The target is an RNA polymerase sigma-70 ECF-like HTH domain-containing protein from Xanthomonadales.

Target sequence: MSGQDTAITEVTVLLAAAHAGDPGAWDRIYARLYRDFHRIAQAQVRRYGDRAFSPTSLVSEAWLRLAGSAAAASNRQHLTALLARAMRYALLDEARQRLADKRGGRDAAGALEDAAGVASPLTQLLALDQALDRLTALDARLGRVVELRYFGGCGEEEIARLHAVDVRTVRRDWRRARAFLLRQLGDTDLAI

Starting minibinder sequence: SEEDEERVRRVLKSFGEEISRKAERIIEAARRRGISLEDVERAIRSLLDEARIYIDIFFFLLR

This is the structural model for those sequences.
């Protein structure tokens, strides 16, 4: 009996307990997966951070934002992907908040943005999120590969471990997902 | 590949035109409303932040 099989079953059991309302289950899930979450947060802070968050504080903020949505997670990989999305939104939201505070809170610049049709940076991530929803409806594993690569900054080998598949399968999944997303986003106007 | 290179050129050309159009709208709205250069700069920076996210997604998918 392998340790991987026992660990996968343990997280699945914890998710089931959490969905059933067990008061400590979410805390146990957080503690059990924290090292993976922190690794993902490190990648996002390195790539997109403006020093508003440490990796530790980003995990905490994303977990708080995820609270209700975590109930929809069906497995460890899905929960990790949802958390990775929440991390990116937390980073963008914090950057937007700082800009507003620096302006002294008035909306003259915002009025100019509205008049010009400037969307927030979040609009581009929402367009990607919608395309990912369509991809996930076709093949959930393809959607998760993109979420882990883009939002999580995970390499192919790490995704292969998380999905319990050969790295060649991850490479194939990525090629299929990329082709789909390029078509979807090419058909959709950005930011309007 | 050659097809990818052509796609990049087409997308970047169209993208640059869109940014220029939005920047002109910001300037015109500011002129009409008497809004300060500082607030124009902030609006332009927001436009560029939007652009950065789009470019990041686009090139991520090409890799």
């Amino acid at each position: 009996m392998s340790g991987q099989d026992t660990a996968i079953t343990e997280v699945t059991v914890l998710l089931a307990a959490a969905h059933a309302g067990d008061p400590g289950a979410w805390d146990r899930i957080y503690a059990r997966l924290y090292r993976d979450f922190h690794r993902i947060a490190q990648a996002q802070v390195r790539r997109y951070g403006d020093r508003a968050f440490s990796p530790t504080s980003l995990v905490s903020e994303a977990w708080l934002r995820l609270a209700g949505s975590a109930a929809a997670a069906s497995n460890r990989q899905h929960l990790t992907a949802l958390l990775a999305r929440a991390m990116r939104y937390a980073l963008l939201d914090e950057a937007r908040q700082r800009l507003a505070d620096k302006r002294g809170g008035r909306d003259a610049a915002g009025a100019l943005e509205d008049a010009a049709g400037v969307a927030s940076p979040l609009t581009q991530l929402l367009a990607l999120d919608q395309a990912l929803d369509r991809l996930t409806a076709l093949d959930a594993r393809l959607g998760r590969v993109v979420e882990l690569r883009y939002f999580g900054g995970c390499g192919e080998e790490e995704i292969a471990r998380l999905h319990a598949v050969d790295v060649r399968t991850v490479r194939r999944d990525w090629r299929r997902a990329r082709a789909f997303l390029l078509r979807q986003l090419g058909d959709t106007d950005l930011a309007i | 590949s050659e097809e990818d290179e052509e796609r990049v050129r087409r997308v970047l050309k169209s993208f640059g035109e869109e940014i220029s159009r939005k920047a002109e709208r910001i300037i015109e709205a500011a002129r009409r409303r008497g809004i300060s250069l500082e607030d124009v700069e902030r609006a332009i920076r927001s436009l560029l932040d939007e652009a950065r996210i789009y470019i990041d997604i686009f090139f991520f998918l090409l890799r």

All structures and binding effects described here are predicted by computation, not measured.

With p.Leu61Tyr applied to helix 2 of the starting binder, the first parent, predicted binding is reduced. An aliphatic side chain becomes a larger, more polar ring, but neither version is placed reliably on the target, so contacts cannot explain the drop. Leu61 stays.

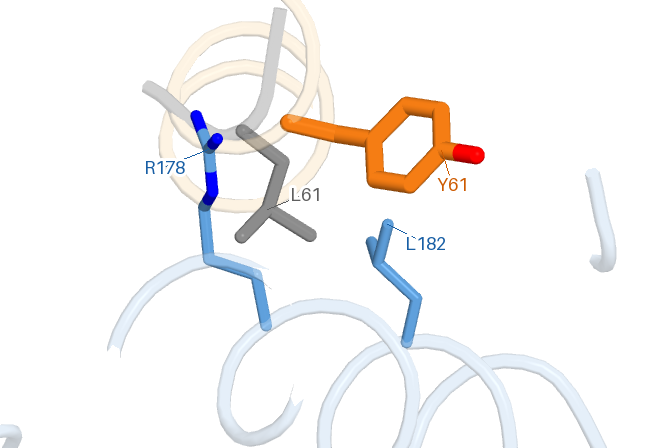
The p.Leu61Tyr site with the parent laid onto the new pose, showing the old side chain in gray, the new in orange, and target Arg178 and Leu182 in blue. These views use one predicted model apiece and draw its polar contacts as dashes; the description keeps to bonds found in a majority of the models.

For p.Lys13Pro, in helix 1, modelled binding is about steady. Proline tends to disturb helices, yet no cost is apparent against a parent whose placement is already uncertain. It makes no lasting target contact and is not adopted.

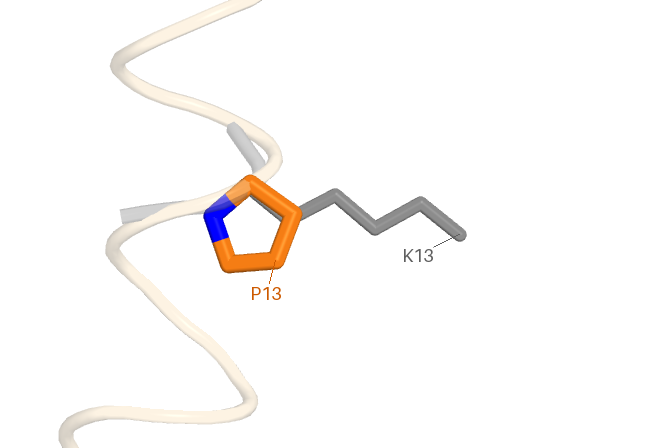
The p.Lys13Pro site with the parent laid onto the new pose and no target residue near enough to draw.

The mutation p.Arg52Leu, in helix 2, is predicted to be unfavorable for binding. It trades positive charge and hydrogen-bond donors for a hydrophobic group. With no trustworthy complex for either version, the cause remains open, and the parent keeps Arg52.

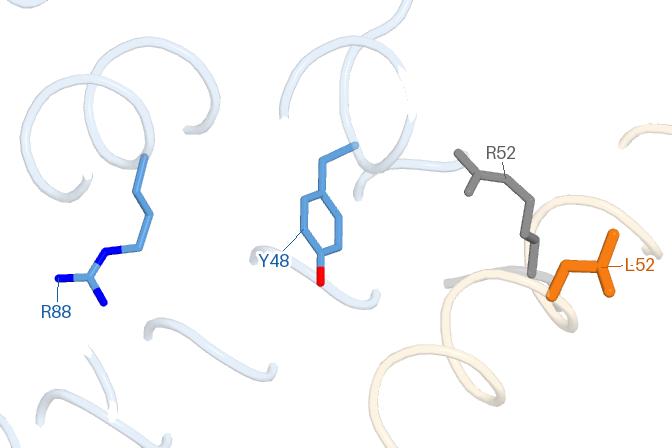
The p.Arg52Leu site with target Tyr48 and Arg88.

With p.Arg25Pro applied to helix 1, binding is expected to weaken. Neither version docks convincingly. Proline lacks the backbone hydrogen-bond donor that a helix uses, which may matter at this position, and the mutation is dropped.

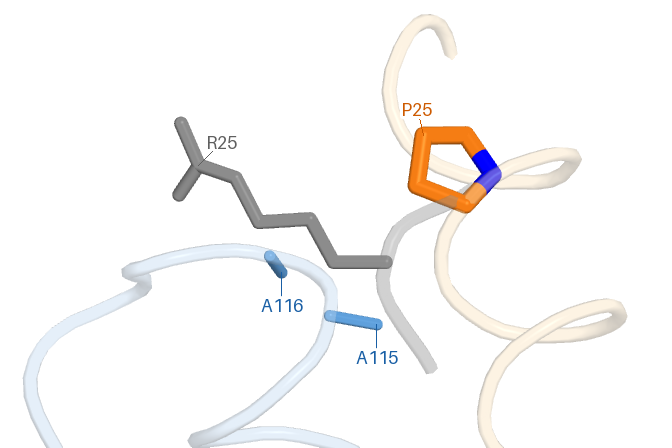
The p.Arg25Pro site with target Ala115 and Ala116.

For p.Phe60Trp, near the end of helix 2, computed binding is essentially unchanged. Enlarging the aromatic side chain leaves the binder's position on the target unresolved, so the starting sequence remains the parent.

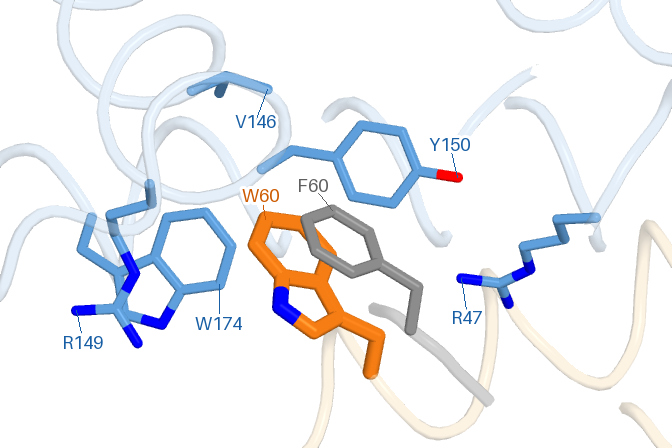
The p.Phe60Trp site with target Arg47, Val146, Arg149, Tyr150 and Trp174.

The mutation p.Tyr54Lys, in helix 2, is predicted to be favorable for binding. The binder now takes a defined position, with its Lys54 against target Leu190. Lysine's flexible hydrocarbon stem can lie along a leucine while its charge stays solvated, perhaps fitting where a rigid ring does not. This design becomes the parent.

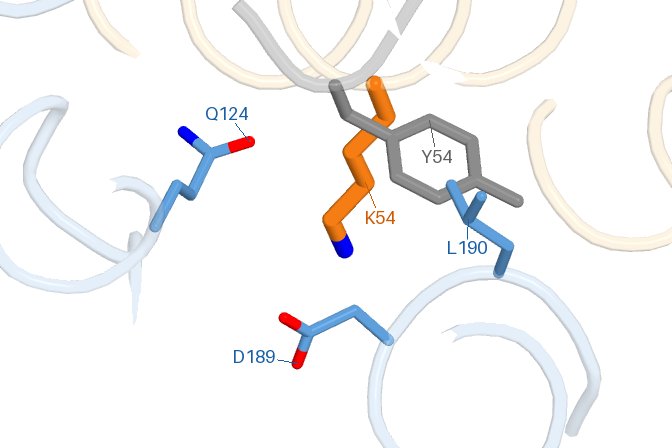
The p.Tyr54Lys site with target Gln124, Asp189 and Leu190.

With p.Arg10Glu applied to helix 1, predicted binding is roughly maintained. The arginine only grazes target Ala191, and the glutamate has no persistent partner. Binder Phe15 also loses touch with target Leu190, suggesting that these contacts contribute little. The parent is unchanged.

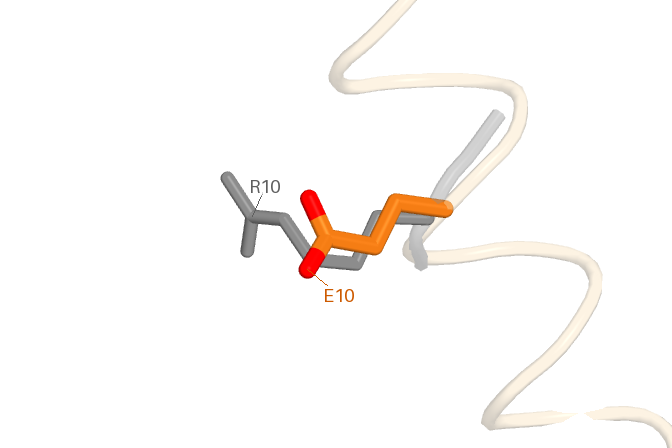
The p.Arg10Glu site with the parent laid onto the new pose and no target residue within drawing range.

For p.Ala30Leu, in helix 1, modelled binding is lower. The alanine rests against target Leu112, whereas the leucine design has no dependable placement. There is probably room for a methyl group but not for a bulky branched chain, so Ala30 stays.

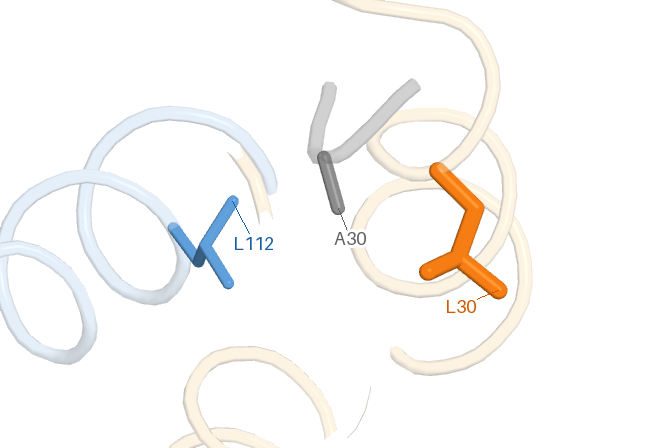
The p.Ala30Leu site with target Leu112, the variant laid onto the parent's pose.

The mutation p.Phe15Leu, in helix 1, is computed to be favorable for binding. The phenylalanine touches target Leu190, while the leucine makes no stable contact. Elsewhere, binder Phe58 gains packing against target Ile192, so the benefit may be indirect, with the smaller residue letting the target's tail settle against helix 2. The new parent carries Leu15 and Lys54.

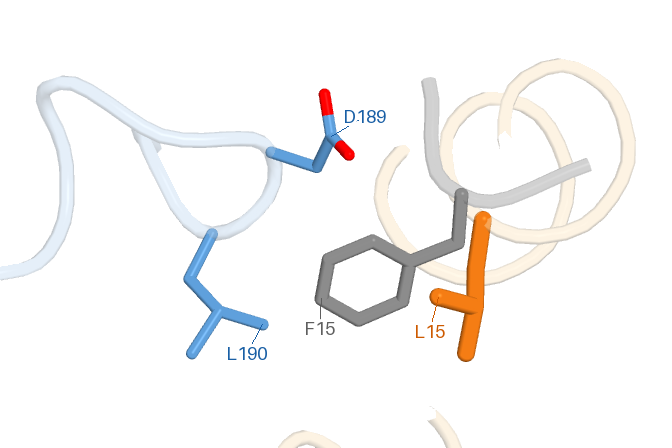
The p.Phe15Leu site with target Asp189 and Leu190.

With p.Leu61Val applied to helix 2, binding is expected to fall. The leucine nestles among target Trp174, Arg178, Leu181 and Leu182, and its backbone hydrogen-bonds to Arg178. Valine loses that bond and the Trp174 contact. Since tyrosine also fares worse, albeit in an earlier parent, this patch seems to suit leucine's size and shape. Leu61 is kept.

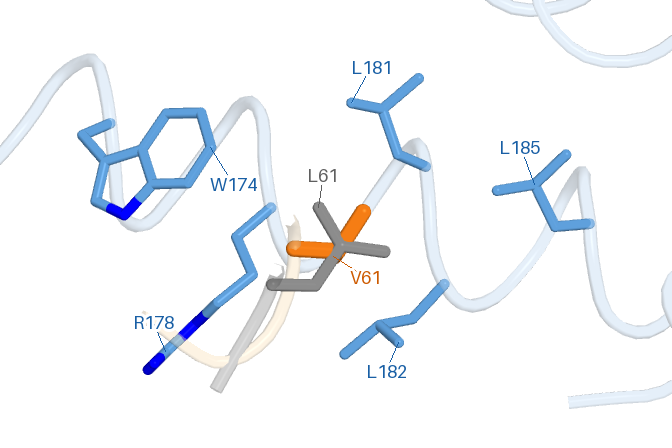
The p.Leu61Val site with target Trp174, Arg178, Leu181, Leu182 and Leu185.

For p.Ser14Asn, in helix 1, predicted binding holds about steady. Neither small polar residue engages the target consistently, which plausibly explains the indifference. The parent retains serine.

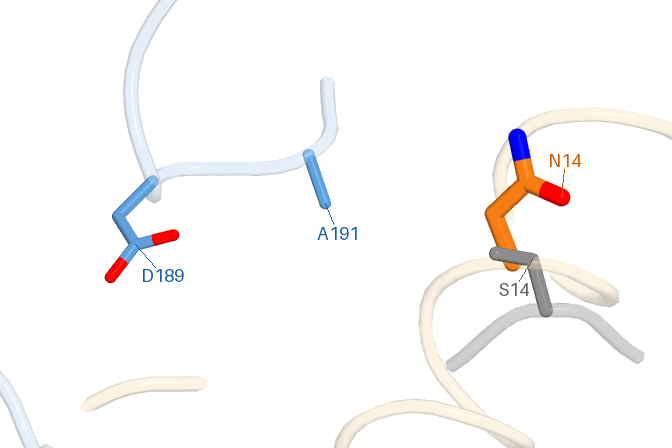
The p.Ser14Asn site with target Asp189 and Ala191.

The mutation p.Arg42Glu, in helix 2, is modelled as unfavorable for binding. Reversing the charge replaces a salt bridge to target Asp107 with one to target Arg106, while contact with target Ala109 persists. Binder Arg63 also gains a backbone hydrogen bond to target Arg149. These contacts do not readily explain the decline, and Arg42 stays.

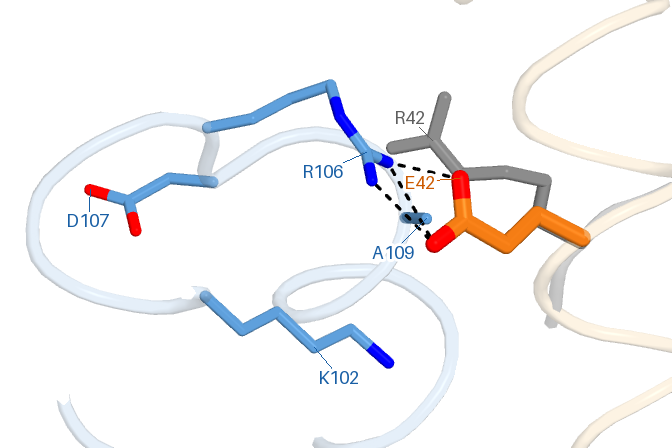
The p.Arg42Glu site with target Lys102, Arg106, Asp107 and Ala109.

With p.Lys22Gln applied to helix 1, computed binding is reduced. Glutamine preserves the hydrogen bond to the backbone of target Gly117 but gives up packing against target Ala116, and binder Phe58 parts from target Ile192. Lysine's long stem apparently matters alongside its polar tip, and the parent keeps it.

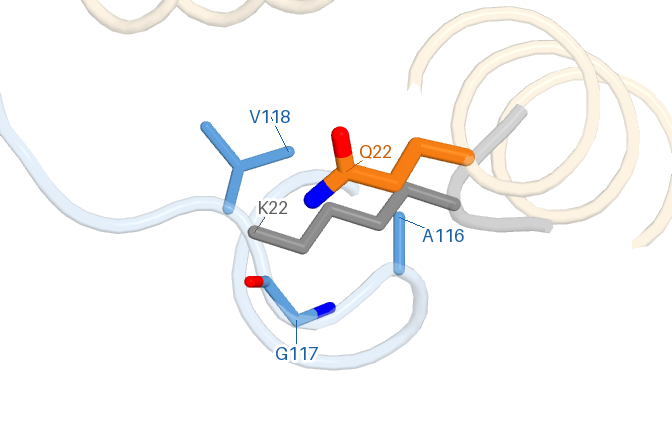
The p.Lys22Gln site with target Ala116, Gly117 and Val118.

For p.Ile26Glu, in helix 1, predicted binding is far lower. The isoleucine covers target Leu112 and Ala116, and with glutamate the complex is no longer well defined. Burying a carboxylate against these nonpolar residues would strip away its water without supplying a partner, a likely cause of the loss. Ile26 stays.

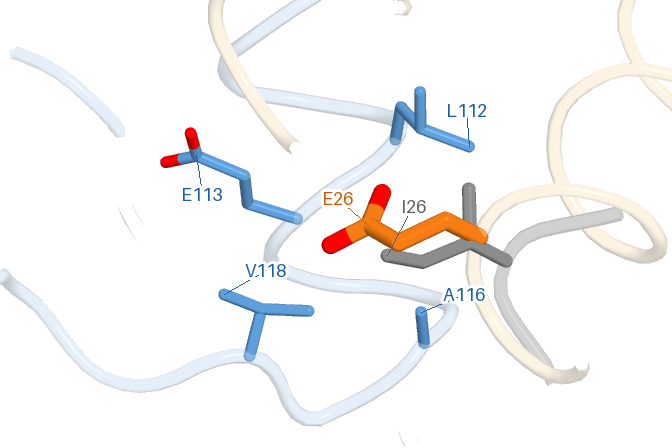
The p.Ile26Glu site with target Leu112, Glu113, Ala116 and Val118.

The mutation p.Glu50Ile, in helix 2, is predicted to be strongly unfavorable for binding. The glutamate lies against target Val118 and Ala119 and hydrogen-bonds to the Ala119 backbone. Isoleucine extends the packing to target Ser120 and Pro121 but cannot form that bond. Wider contact seemingly fails to compensate for leaving a loop backbone group unpaired, so Glu50 is retained.

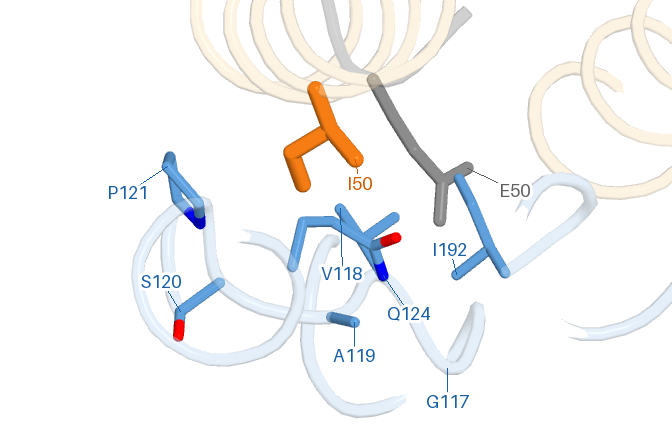
The p.Glu50Ile site with target Gly117, Val118, Ala119, Ser120, Pro121, Gln124 and Ile192.

With p.Ser46Tyr applied to helix 2, modelled binding is weaker. The serine both touches and hydrogen-bonds to target Glu113. Tyrosine keeps the touch and reaches target Val118 but loses the bond, probably because its hydroxyl sits too far from the helix. The parent keeps Ser46.

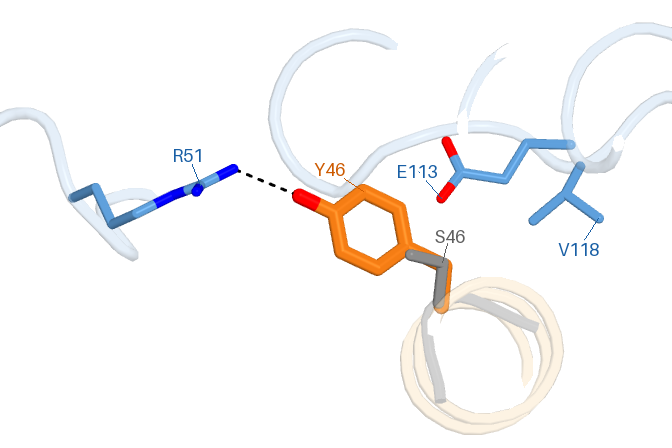
The p.Ser46Tyr site with target Arg51, Glu113 and Val118.

For p.Lys54Thr, in helix 2, computed binding is lower. Contact with target Leu190 gives way to a hydrogen bond with target Gln124. Short, branched threonine and rigid tyrosine both trail lysine, suggesting that this position needs reach combined with flexibility. Lys54 remains.

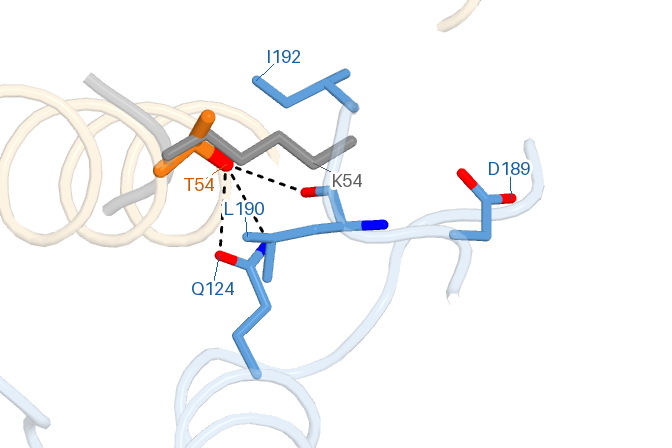
The p.Lys54Thr site with target Gln124, Asp189, Leu190 and Ile192.

The mutation p.Ile53Ala, in helix 2, is predicted to be strongly favorable for binding. Alanine meets target Pro121 and Gln124 just as isoleucine does, but its neighbors gain contacts: binder Asp49 with target Pro121, binder Lys54 with target Gln124, and binder Asp56 with target Arg47. Removing bulk probably lets the helix sit closer, and alanine's preference for helices may help. The mutation is carried forward.

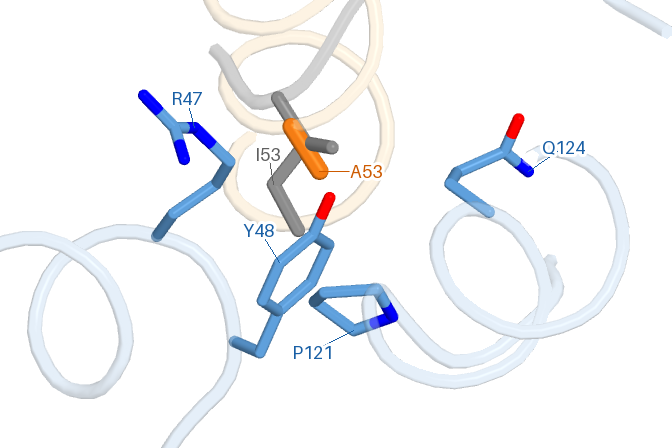
The p.Ile53Ala site with target Arg47, Tyr48, Pro121 and Gln124.

The best design overall combines p.Phe15Leu, p.Ile53Ala and p.Tyr54Lys. Its predicted binding ranks far above that of the starting sequence, and its interface is modelled with confidence.

Final sequence: SEEDEERVRRVLKSLGEEISRKAERIIEAARRRGISLEDVERAIRSLLDEARAKIDIFFFLLR

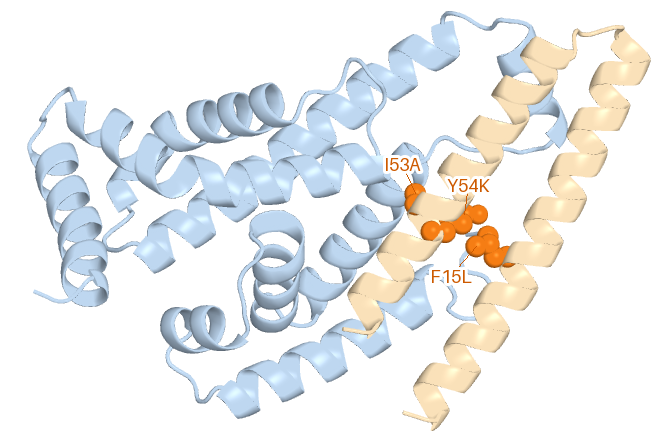
The whole final complex, with the target in pale blue, the binder in pale orange, and the side chains changed by p.Phe15Leu, p.Ile53Ala and p.Tyr54Lys as orange spheres.

For this target, the predictions favor closely fitted nonpolar side chains at both ends of the interface. At one end, binder Ile26 and a small Ala30 cover target Leu112. At the other, binder Leu61 fits against target Trp174, Leu181 and Leu182, beside the binder's aromatic Phe60.

Between these patches, they favor well-placed hydrogen bonds: binder Lys22 to the backbone of target Gly117, binder Glu50 to the backbone of target Ala119, and binder Ser46 to target Glu113. They also prefer a small alanine at binder position 53 facing target Pro121 and Gln124, a long, flexible lysine at 54 reaching target Leu190, arginine over glutamate at 42, and leucine over phenylalanine at 15.

The binder changes to avoid, by these predictions, are a negative charge at 26, extra bulk at 30 or 53, a shorter side chain or a tyrosine ring at 54 or 61, proline at 25, leucine at 52, and added packing at 46 or 50 that comes at the price of a hydrogen bond.